Target, the Gsl1287 protein from Gloeobacterales: MLQDPKTIRYYQRLSDTLVELWRRRYRSEELRLFSEGFITALRYGQELDPTQIMRLEQEIRGFLANSDNLEPPELRPQPEEERS

Starting binder, a 126-residue nanobody (VHH): QVQLQESGGGLVQPGGSLRLSCAASGFEFEDYTMYWVRQAPEKGLEWVSTIRPFGGIKYYKDSVKGRFTVSRDNAKNTLYLQMNSLKPEDAAQYYCAKSEDPFYYGSRIRLSDLYRGQGTQVTVSS

Predicted complex (target, then binder):
């Protein structure tokens, strides 16, 4: 699902930074705190409107909810799944 | 309409070098994580490299680390793969690929779910 370009840009900058912090051995509490600070700065600076902030928070929360998002990709062919 | 056009493949001797290019159109290239994948005749599709939207975070399959360099030029909507010290095992059809949407969701992306171009052939011969 596409969003407005400015919100997408901030999502990408924040998610890249979170990956970098993970590579430096920071973990879920530090990543969450950094994310909250980053978004708070955007809100204070009025870089995004309240709807855009809410969307960014939702997407970053989703990103962090699965720690696999922080690992290097393991892109392999997978067998066809047989269950529904 | 999304298009990915790979080029730069060819025949090279072991130890040689090639630079692959991938021209992208029909989507906001700079917002997407991009991938190089390859397929040899007797092997399935194999992940080679990943580069995130801002180009500072790169990943490589262990067997190519130190020999291959992925890069991107977002102003030109172009992805690159510099391949040095090529080995016979690197011979394959190489594909430029992108995720389905700009939101990167980590290492669980299936290779079969990536949108791929037509590919470019790399042949390494003695």
């Amino acid at each position: 699902m596409l969003q407005d370009p400015k919100t997408i840009r901030y999502y990408q900058r924040l998610s890249d930074t979170l990956v970098e912090l993970w590579r430096r051995r920071y973990r879920s509490e530090e990543l969450r705190l950094f994310s909250e600070g980053f978004i708070t700065a955007l809100r204070y600076g009025q870089e995004l409107d309240p709807t855009q902030i809410m969307r960014l928070e939702q997407e970053i929360r989703g990103f962090l909810a699965n720690s696999d998002n922080l690992e290097p990709p393991e892109l392999r062919p997978q067998p066809e799944e047989e269950r529904s | 309409q999304v298009q990915l056009q790979e080029s730069g493949g060819g025949l090279v001797q072991p130890g040689g070098s090639l630079r692959l290019s991938c021209a992208a159109s029909g989507f906001e290239f700079e917002d997407y994580t991009m991938y190089w994948v390859r397929q040899a005749p007797e092997k399935g599709l194999e992940w080679v490299s990943t580069i995130r939207p801002f180009g500072g975070i790169k990943y490589y399959k262990d067997s190519v680390k130190g020999r291959f360099t992925v890069s991107r030029d977002n102003a030109k909507n172009t992805l690159y793969l510099q391949m040095n010290s090529l080995k016979p095992e690197d011979a394959a059809q190489y594909y430029c690929a992108k995720s389905e949407d700009p939101f990167y969701y980590g290492s669980r992306i299936r290779l079969s779910d990536l949108y791929r171009g037509q590919g470019t052939q790399v042949t390494v011969s003695s």

The site has a helical part and a loop part. The nanobody's CDR1 and CDR2 meet a target helix that displays Ile8, Arg9, Gln12, Arg13 and Asp16. CDR3 runs from that helix, past the target's Glu59 and Asp68, to a proline-rich loop around the target's Leu75. Numbering is sequential along each chain and follows no antibody scheme.

All structures here are computer models, and every effect on binding is predicted from them, not measured.

## Design 1: Asp31 to leucine

Let's talk about leucine in place of Asp31, in CDR1. It is predicted to help binding. The aspartate lies against the target's Ile8 and forms a salt bridge with Arg9. Leucine gives up that charge pair but rests against the target's Pro5, Ile8 and Arg9, keeping the backbone hydrogen bond to Gln12. A proline ring, an isoleucine and an arginine stem offer plenty of nonpolar surface, so covering them is probably worth more than the salt bridge. The swap is carried forward.

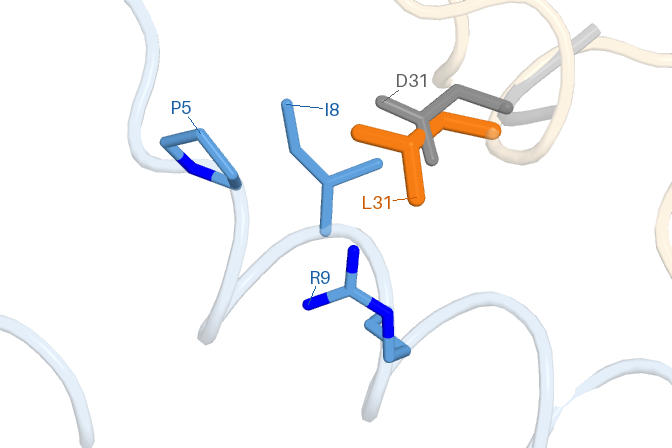
Leucine (orange) in place of Asp31 (gray), with the target's Pro5, Ile8 and Arg9 in blue. Throughout, dashed lines are the polar contacts of just the one model drawn; some don't hold up in repeat predictions, and the text doesn't count them.

## Design 2: Ile57 to glutamate

With glutamate in place of Ile57, in CDR2, predicted binding weakens. Isoleucine sits against the target's Asp16 and Val19. Glutamate still touches Val19 and forms a salt bridge with the target's Arg23, but it leaves Asp16, and the binder settles in a different position. The target's Asp16 and Glu20 make this stretch acidic, which may cost an incoming carboxylate more than Arg23 repays. Ile57 stays.

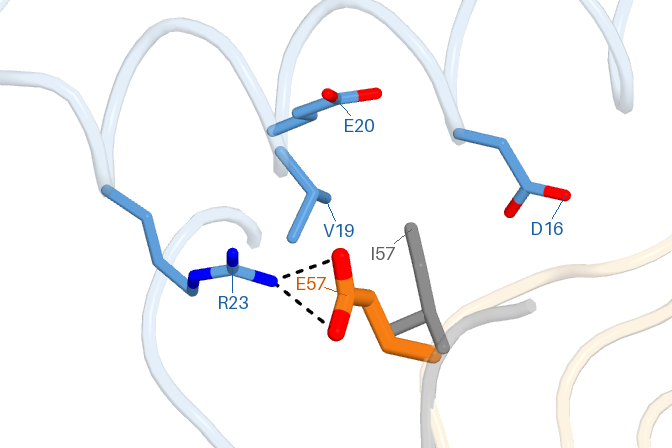
Glutamate in place of Ile57, with the target's Asp16, Val19, Glu20 and Arg23.

## Design 3: Phe103 to leucine

Leucine in place of Phe103, in CDR3: a large predicted improvement. The ring contacts the target's Ile8, Tyr11 and Glu59, and leucine keeps all of these while adding Leu2. Elsewhere, the binder's Tyr59 comes against the target's Arg23. A smaller, branched side chain may fit between these residues better than a flat ring, although the contact changes look modest for such a gain. Leu103 joins Leu31 in the best design so far.

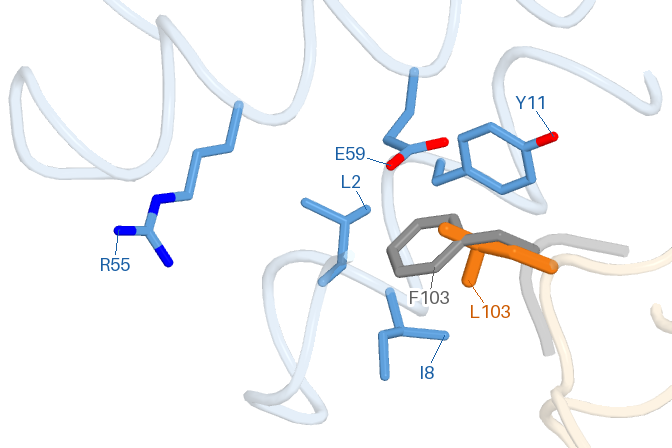
Leucine in place of Phe103, with the target's Leu2, Ile8, Tyr11 and Glu59.

## Design 4: Tyr105 to arginine

With arginine introduced in place of Tyr105, in CDR3, the binder's computed affinity falls. Tyrosine leans on the target's Asn69, whereas arginine leaves it to form a salt bridge with the target's Glu59. The binder's Arg108 also gains a salt bridge, to the target's Asp68. Charged groups must shed water to pair up, so these links may not make up for the lost aromatic packing. Tyr105 is kept.

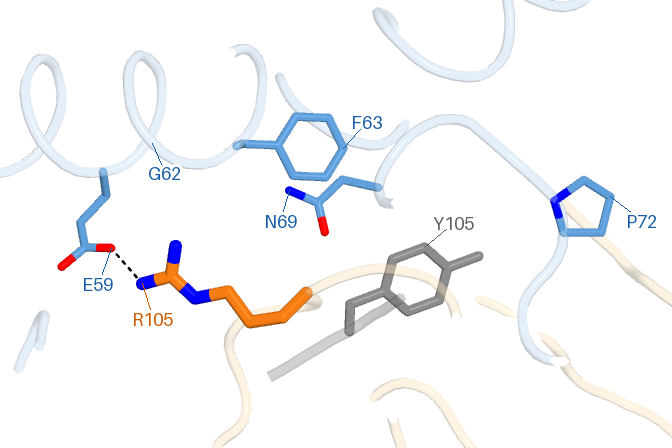
Arginine in place of Tyr105, with the target's Glu59, Phe63, Asn69 and Pro72.

## Design 5: Leu31 to glycine

Within the binder, glycine in place of Leu31 sharply decreases predicted affinity. The backbone hydrogen bond to the target's Gln12 survives, but nothing is left to cover Pro5, Ile8 and Arg9. The binder also moves, and its Arg52 loses hydrogen bonds to the target's Gln12 and Ser15. Taken with the aspartate comparison, this suggests that nonpolar bulk is what counts at this CDR1 position. Leu31 stays.

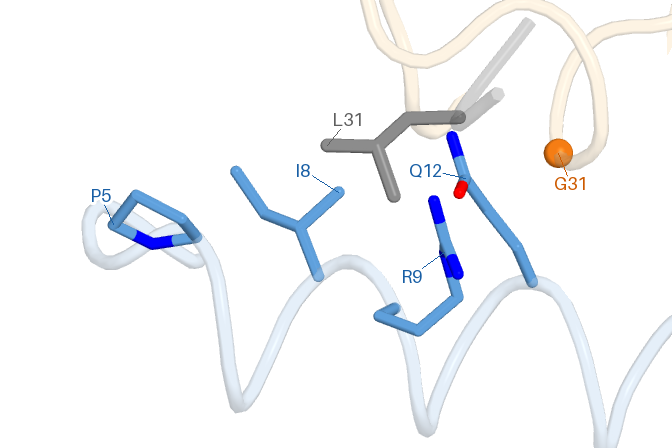
Glycine in place of Leu31, with the target's Pro5, Ile8, Arg9 and Gln12.

## Design 6: Gly106 to aspartate

Here is the call for aspartate in place of Gly106, in CDR3: predicted binding is down. Glycine only grazes the target's Asp68 and Asn69, and aspartate just brushes Asn69, so direct contacts explain little. The new negative charge may sit uncomfortably near the target's Asp68, or CDR3 may need glycine's backbone freedom here. The swap is dropped.

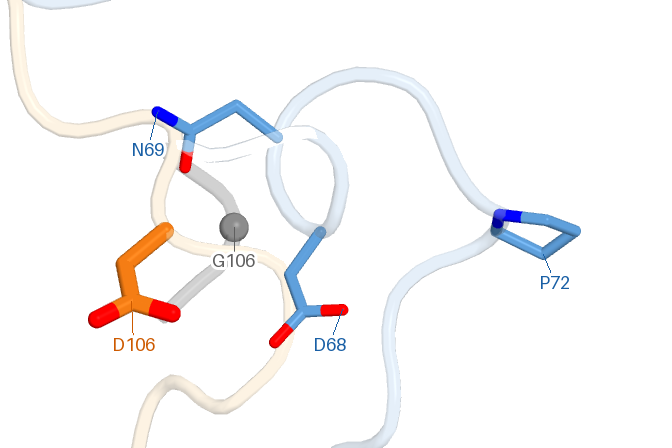
Aspartate in place of Gly106, with the target's Asp68, Asn69 and Pro72.

## Design 7: Leu111 to aspartate

Let's talk about aspartate in place of Leu111, further along CDR3. It is expected to hurt binding. Leucine lies along Leu75, Arg76 and Pro77 in the target's loop, while aspartate hardly reaches Leu75. The binder's Tyr35 comes away from that leucine too. A short, charged side chain is probably a poor cover for the loop's leucine and proline surface, even with an arginine nearby. Leu111 remains.

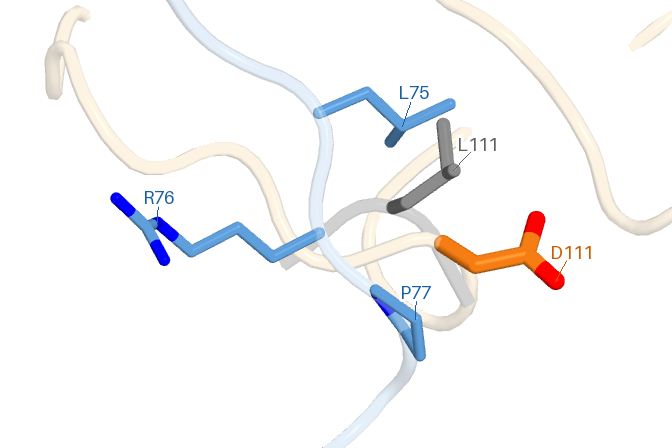
Aspartate in place of Leu111, with the target's Leu75, Arg76 and Pro77.

## Design 8: Arg110 to asparagine

With asparagine in place of Arg110, in CDR3, modelled binding holds about steady. Arginine rests against the target's Gln78, and the shorter asparagine only skims it. Since giving up both the positive charge and most of that contact changes so little, arginine seems to contribute little here. The best design so far is unchanged.

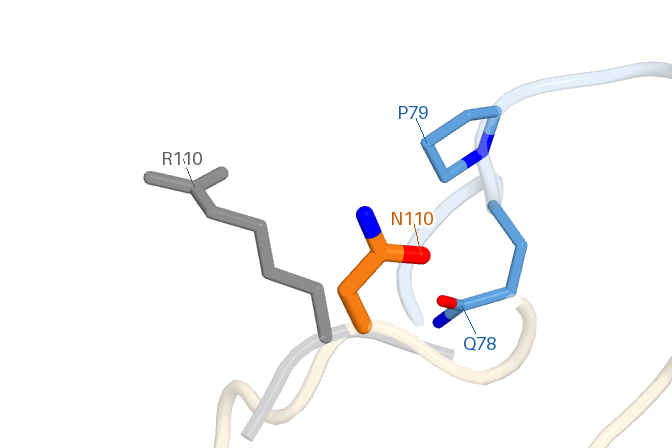
Asparagine in place of Arg110, with the target's Gln78 and Pro79.

## Design 9: Phe54 to tryptophan

Tryptophan in place of Phe54, in CDR2: a predicted impairment. Phenylalanine lies across the target's Gln12, Arg13 and Asp16, with a backbone hydrogen bond to Asp16. Tryptophan instead touches the target's Arg9 and hydrogen-bonds to Gln12. The binder is repositioned, bringing its Tyr105 to the target's Ser15, Asp16 and Val19. The larger ring system probably cannot sit where the phenyl ring does. Phe54 is kept.

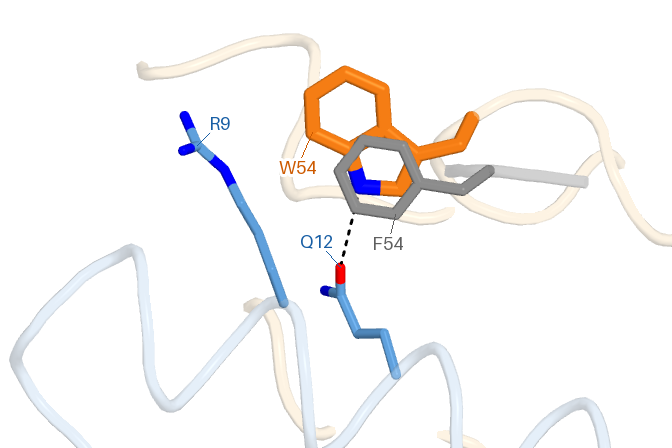
Tryptophan in place of Phe54, with the old binder laid onto the new pose and the target's Arg9 and Gln12 drawn.

## Design 10: Pro102 to leucine

With leucine introduced in place of Pro102, in CDR3, predicted affinity falls steeply. Both residues touch the target's Ile8 and make a backbone hydrogen bond to Gln12, so local contacts don't explain it. Further away, the binder's Glu28 and Leu31 leave the target's Pro5, and the binder's Arg108 ends up near the like-charged Arg76 of the target. Proline's rigid backbone may help seat the rest of the interface. Pro102 stays.

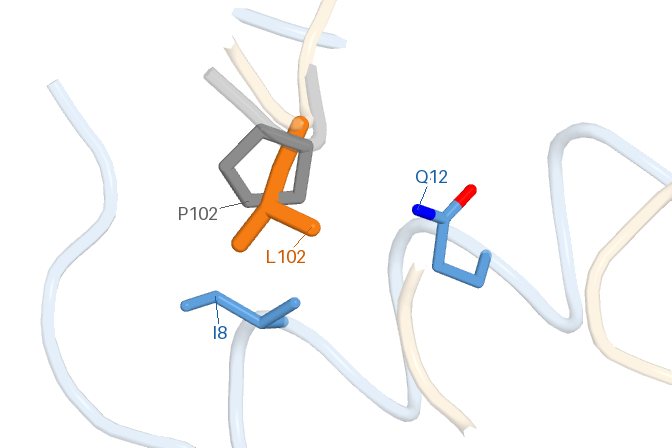
Leucine in place of Pro102, with the target's Ile8 and Gln12.

## Design 11: Glu28 to aspartate

Within CDR1, aspartate in place of Glu28 leaves computed affinity essentially unaltered. Glutamate reaches the target's Pro5, and aspartate, with the same charge but one carbon fewer, scarcely does. That contact therefore looks peripheral, at least while the binder's Leu31 is there to cover the same proline. The best design so far keeps Glu28.

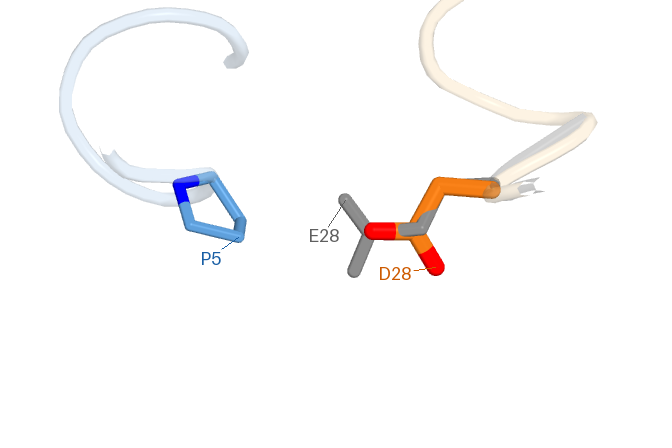
Aspartate in place of Glu28, with the target's Pro5.

## Design 12: Tyr35 to isoleucine

Here is the call for isoleucine in place of Tyr35, in CDR1: predicted binding is roughly flat. Tyrosine touches the target's Leu75, while isoleucine has no lasting contact with the target. The binder resettles, with its Tyr105 gaining a hydrogen bond to the target's Asp16 and its Glu30 losing a salt bridge to the target's Arg9. Gains and losses may simply cancel. The swap is not carried forward.

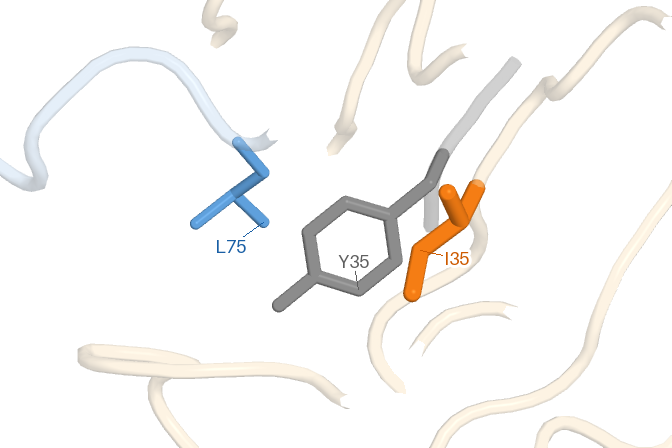
Isoleucine in place of Tyr35, with the target's Leu75.

## Design 13: Arg110 to tyrosine

Let's talk about tyrosine in place of Arg110. It is predicted to help binding. Where arginine meets only the target's Gln78, tyrosine spreads over Arg76, Gln78 and Pro79 and hydrogen-bonds to Arg76. Next door, the binder's Leu111 and Ser112 gain backbone-to-backbone hydrogen bonds with the target's Arg76 and Pro77, respectively. A broad ring with a polar tip seems to hold this loop against CDR3 in a way neither arginine nor asparagine does. Tyr110 joins Leu31 and Leu103 in the best design so far.

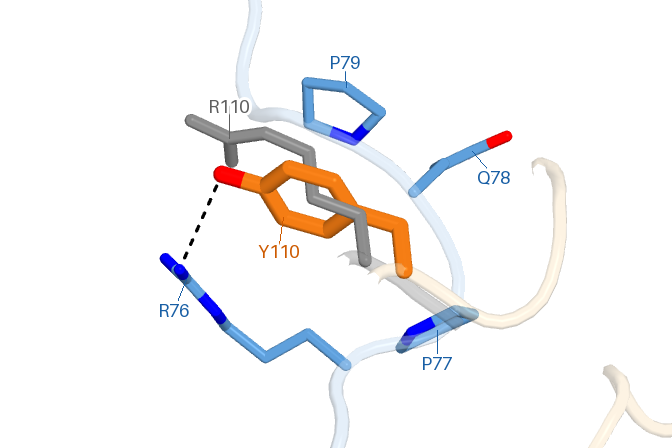
Tyrosine in place of Arg110, with the target's Arg76, Pro77, Gln78 and Pro79.

## Design 14: Pro102 to histidine

With histidine in place of Pro102, predicted binding weakens greatly. Like leucine, histidine keeps the contact with the target's Ile8 and the backbone hydrogen bond to Gln12. The losses again lie elsewhere, including the salt bridge from the binder's Lys61 to the target's Glu74. Such different side chains faring alike points to proline's shape and backbone constraint as the likely requirement. Pro102 is retained.

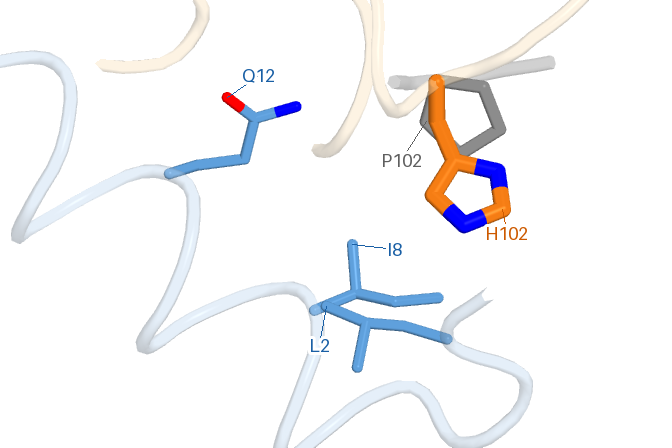
Histidine in place of Pro102, with the target's Leu2, Ile8 and Gln12.

## Design 15: Leu111 to aspartate, beside Tyr110

Aspartate in place of Leu111, now next to Tyr110: a large predicted impairment. In this background leucine both covers the target's Leu75, Arg76 and Pro77 and pairs its backbone with that of Arg76. Aspartate holds on to none of this. The penalty is larger than in design 7, plausibly because the better-engaged loop leaves more to lose. Leu111 stays.

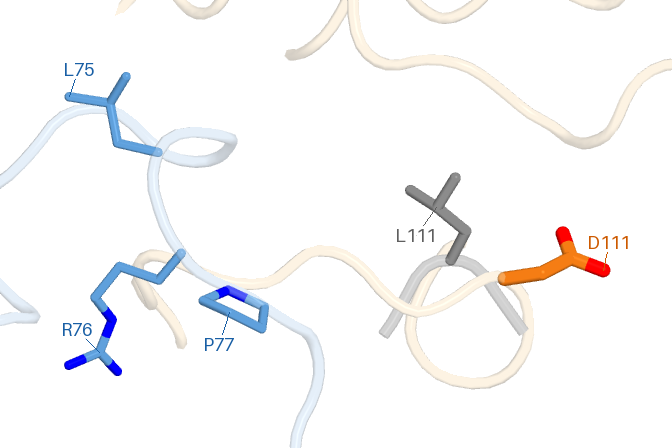
Aspartate in place of Leu111, with the target's Leu75, Arg76 and Pro77.

## Design 16: Phe54 to serine

With serine introduced in place of Phe54, modelled affinity falls a long way. Serine keeps the backbone hydrogen bond to the target's Asp16 and adds another through its hydroxyl, but the packing across the target's Gln12, Arg13 and Asp16 is gone. The binder's Arg52 also loses its hydrogen bond to Gln12. A small polar group apparently cannot replace a ring lying along the helix, and the swap is dropped.

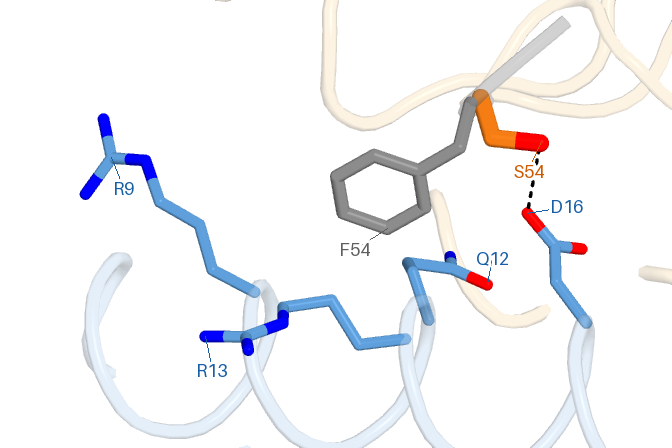
Serine in place of Phe54, with the target's Arg9, Gln12, Arg13 and Asp16.

## Design 17: Phe54 to glutamate

Within the binder, glutamate in place of Phe54 greatly decreases expected affinity. It still touches the target's Arg13 and Asp16 and keeps the backbone hydrogen bond, but it loses Gln12 and forms no salt bridge with Arg13. That is a small contact change for so large a drop. The likely costs are the missing aromatic face and a negative charge next to the target's Asp16. Phe54 remains.

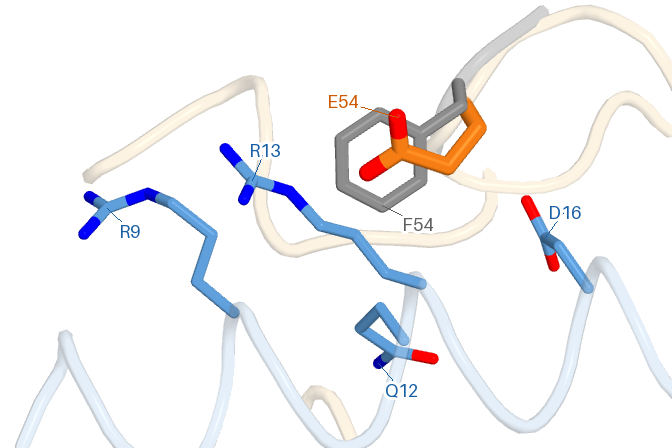
Glutamate in place of Phe54, with the target's Arg9, Gln12, Arg13 and Asp16.

## Design 18: Phe54 to tryptophan, with Tyr110

Here is the call for tryptophan in place of Phe54, this time with Tyr110 present: predicted binding is far down. Tryptophan now stays on the target's Gln12 and Arg13, but loses both the packing against Asp16 and the backbone hydrogen bond to it. As in design 9, the binder's Arg52 no longer hydrogen-bonds to the target's Gln12. Being aromatic seems insufficient unless the size also fits. Phe54 is kept.

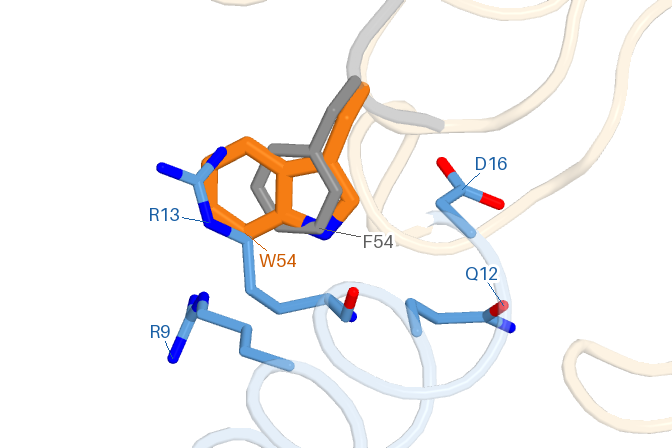
Tryptophan in place of Phe54, with the target's Arg9, Gln12, Arg13 and Asp16.

## The overall best and what the target wants

The best design overall comes from design 13, with leucine in place of Asp31, leucine in place of Phe103 and tyrosine in place of Arg110. It is predicted to bind far better than the start, and its interface is modelled with confidence.

Its sequence: QVQLQESGGGLVQPGGSLRLSCAASGFEFELYTMYWVRQAPEKGLEWVSTIRPFGGIKYYKDSVKGRFTVSRDNAKNTLYLQMNSLKPEDAAQYYCAKSEDPLYYGSRIYLSDLYRGQGTQVTVSS

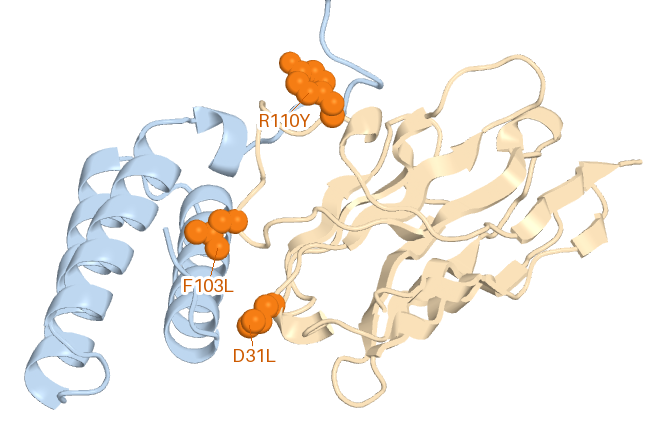
The whole final complex, with the target in pale blue, the binder in pale orange and the side chains that differ from the start as orange spheres.

On the helical part of the site, the predictions favor nonpolar side chains of well-matched size. The binder's Leu31 covers the target's Pro5, Ile8 and Arg9, and its Leu103 fits among the target's Leu2, Ile8, Tyr11 and Glu59. Its Phe54 spans the target's Gln12, Arg13 and Asp16, and its Ile57 continues along the helix over the target's Val19. In CDR3, they favor keeping Tyr105, along with Pro102 and Gly106, which probably matter for loop shape.

On the target's loop, they favor tyrosine at binder position 110 and leucine at 111, which together cover the target from Leu75 to Pro79 and accompany pairing between the backbones. Binder positions 28 and 35 look more forgiving, on the evidence of one swap each.

The predictions argue against acids at binder positions 54, 57, 106 and 111, against removing the side chain at 31, and against replacing Pro102 or resizing Phe54. They also discourage trading packing for a charge pair: at positions 31, 57 and 105, the residue that makes a salt bridge is the one predicted to bind less well.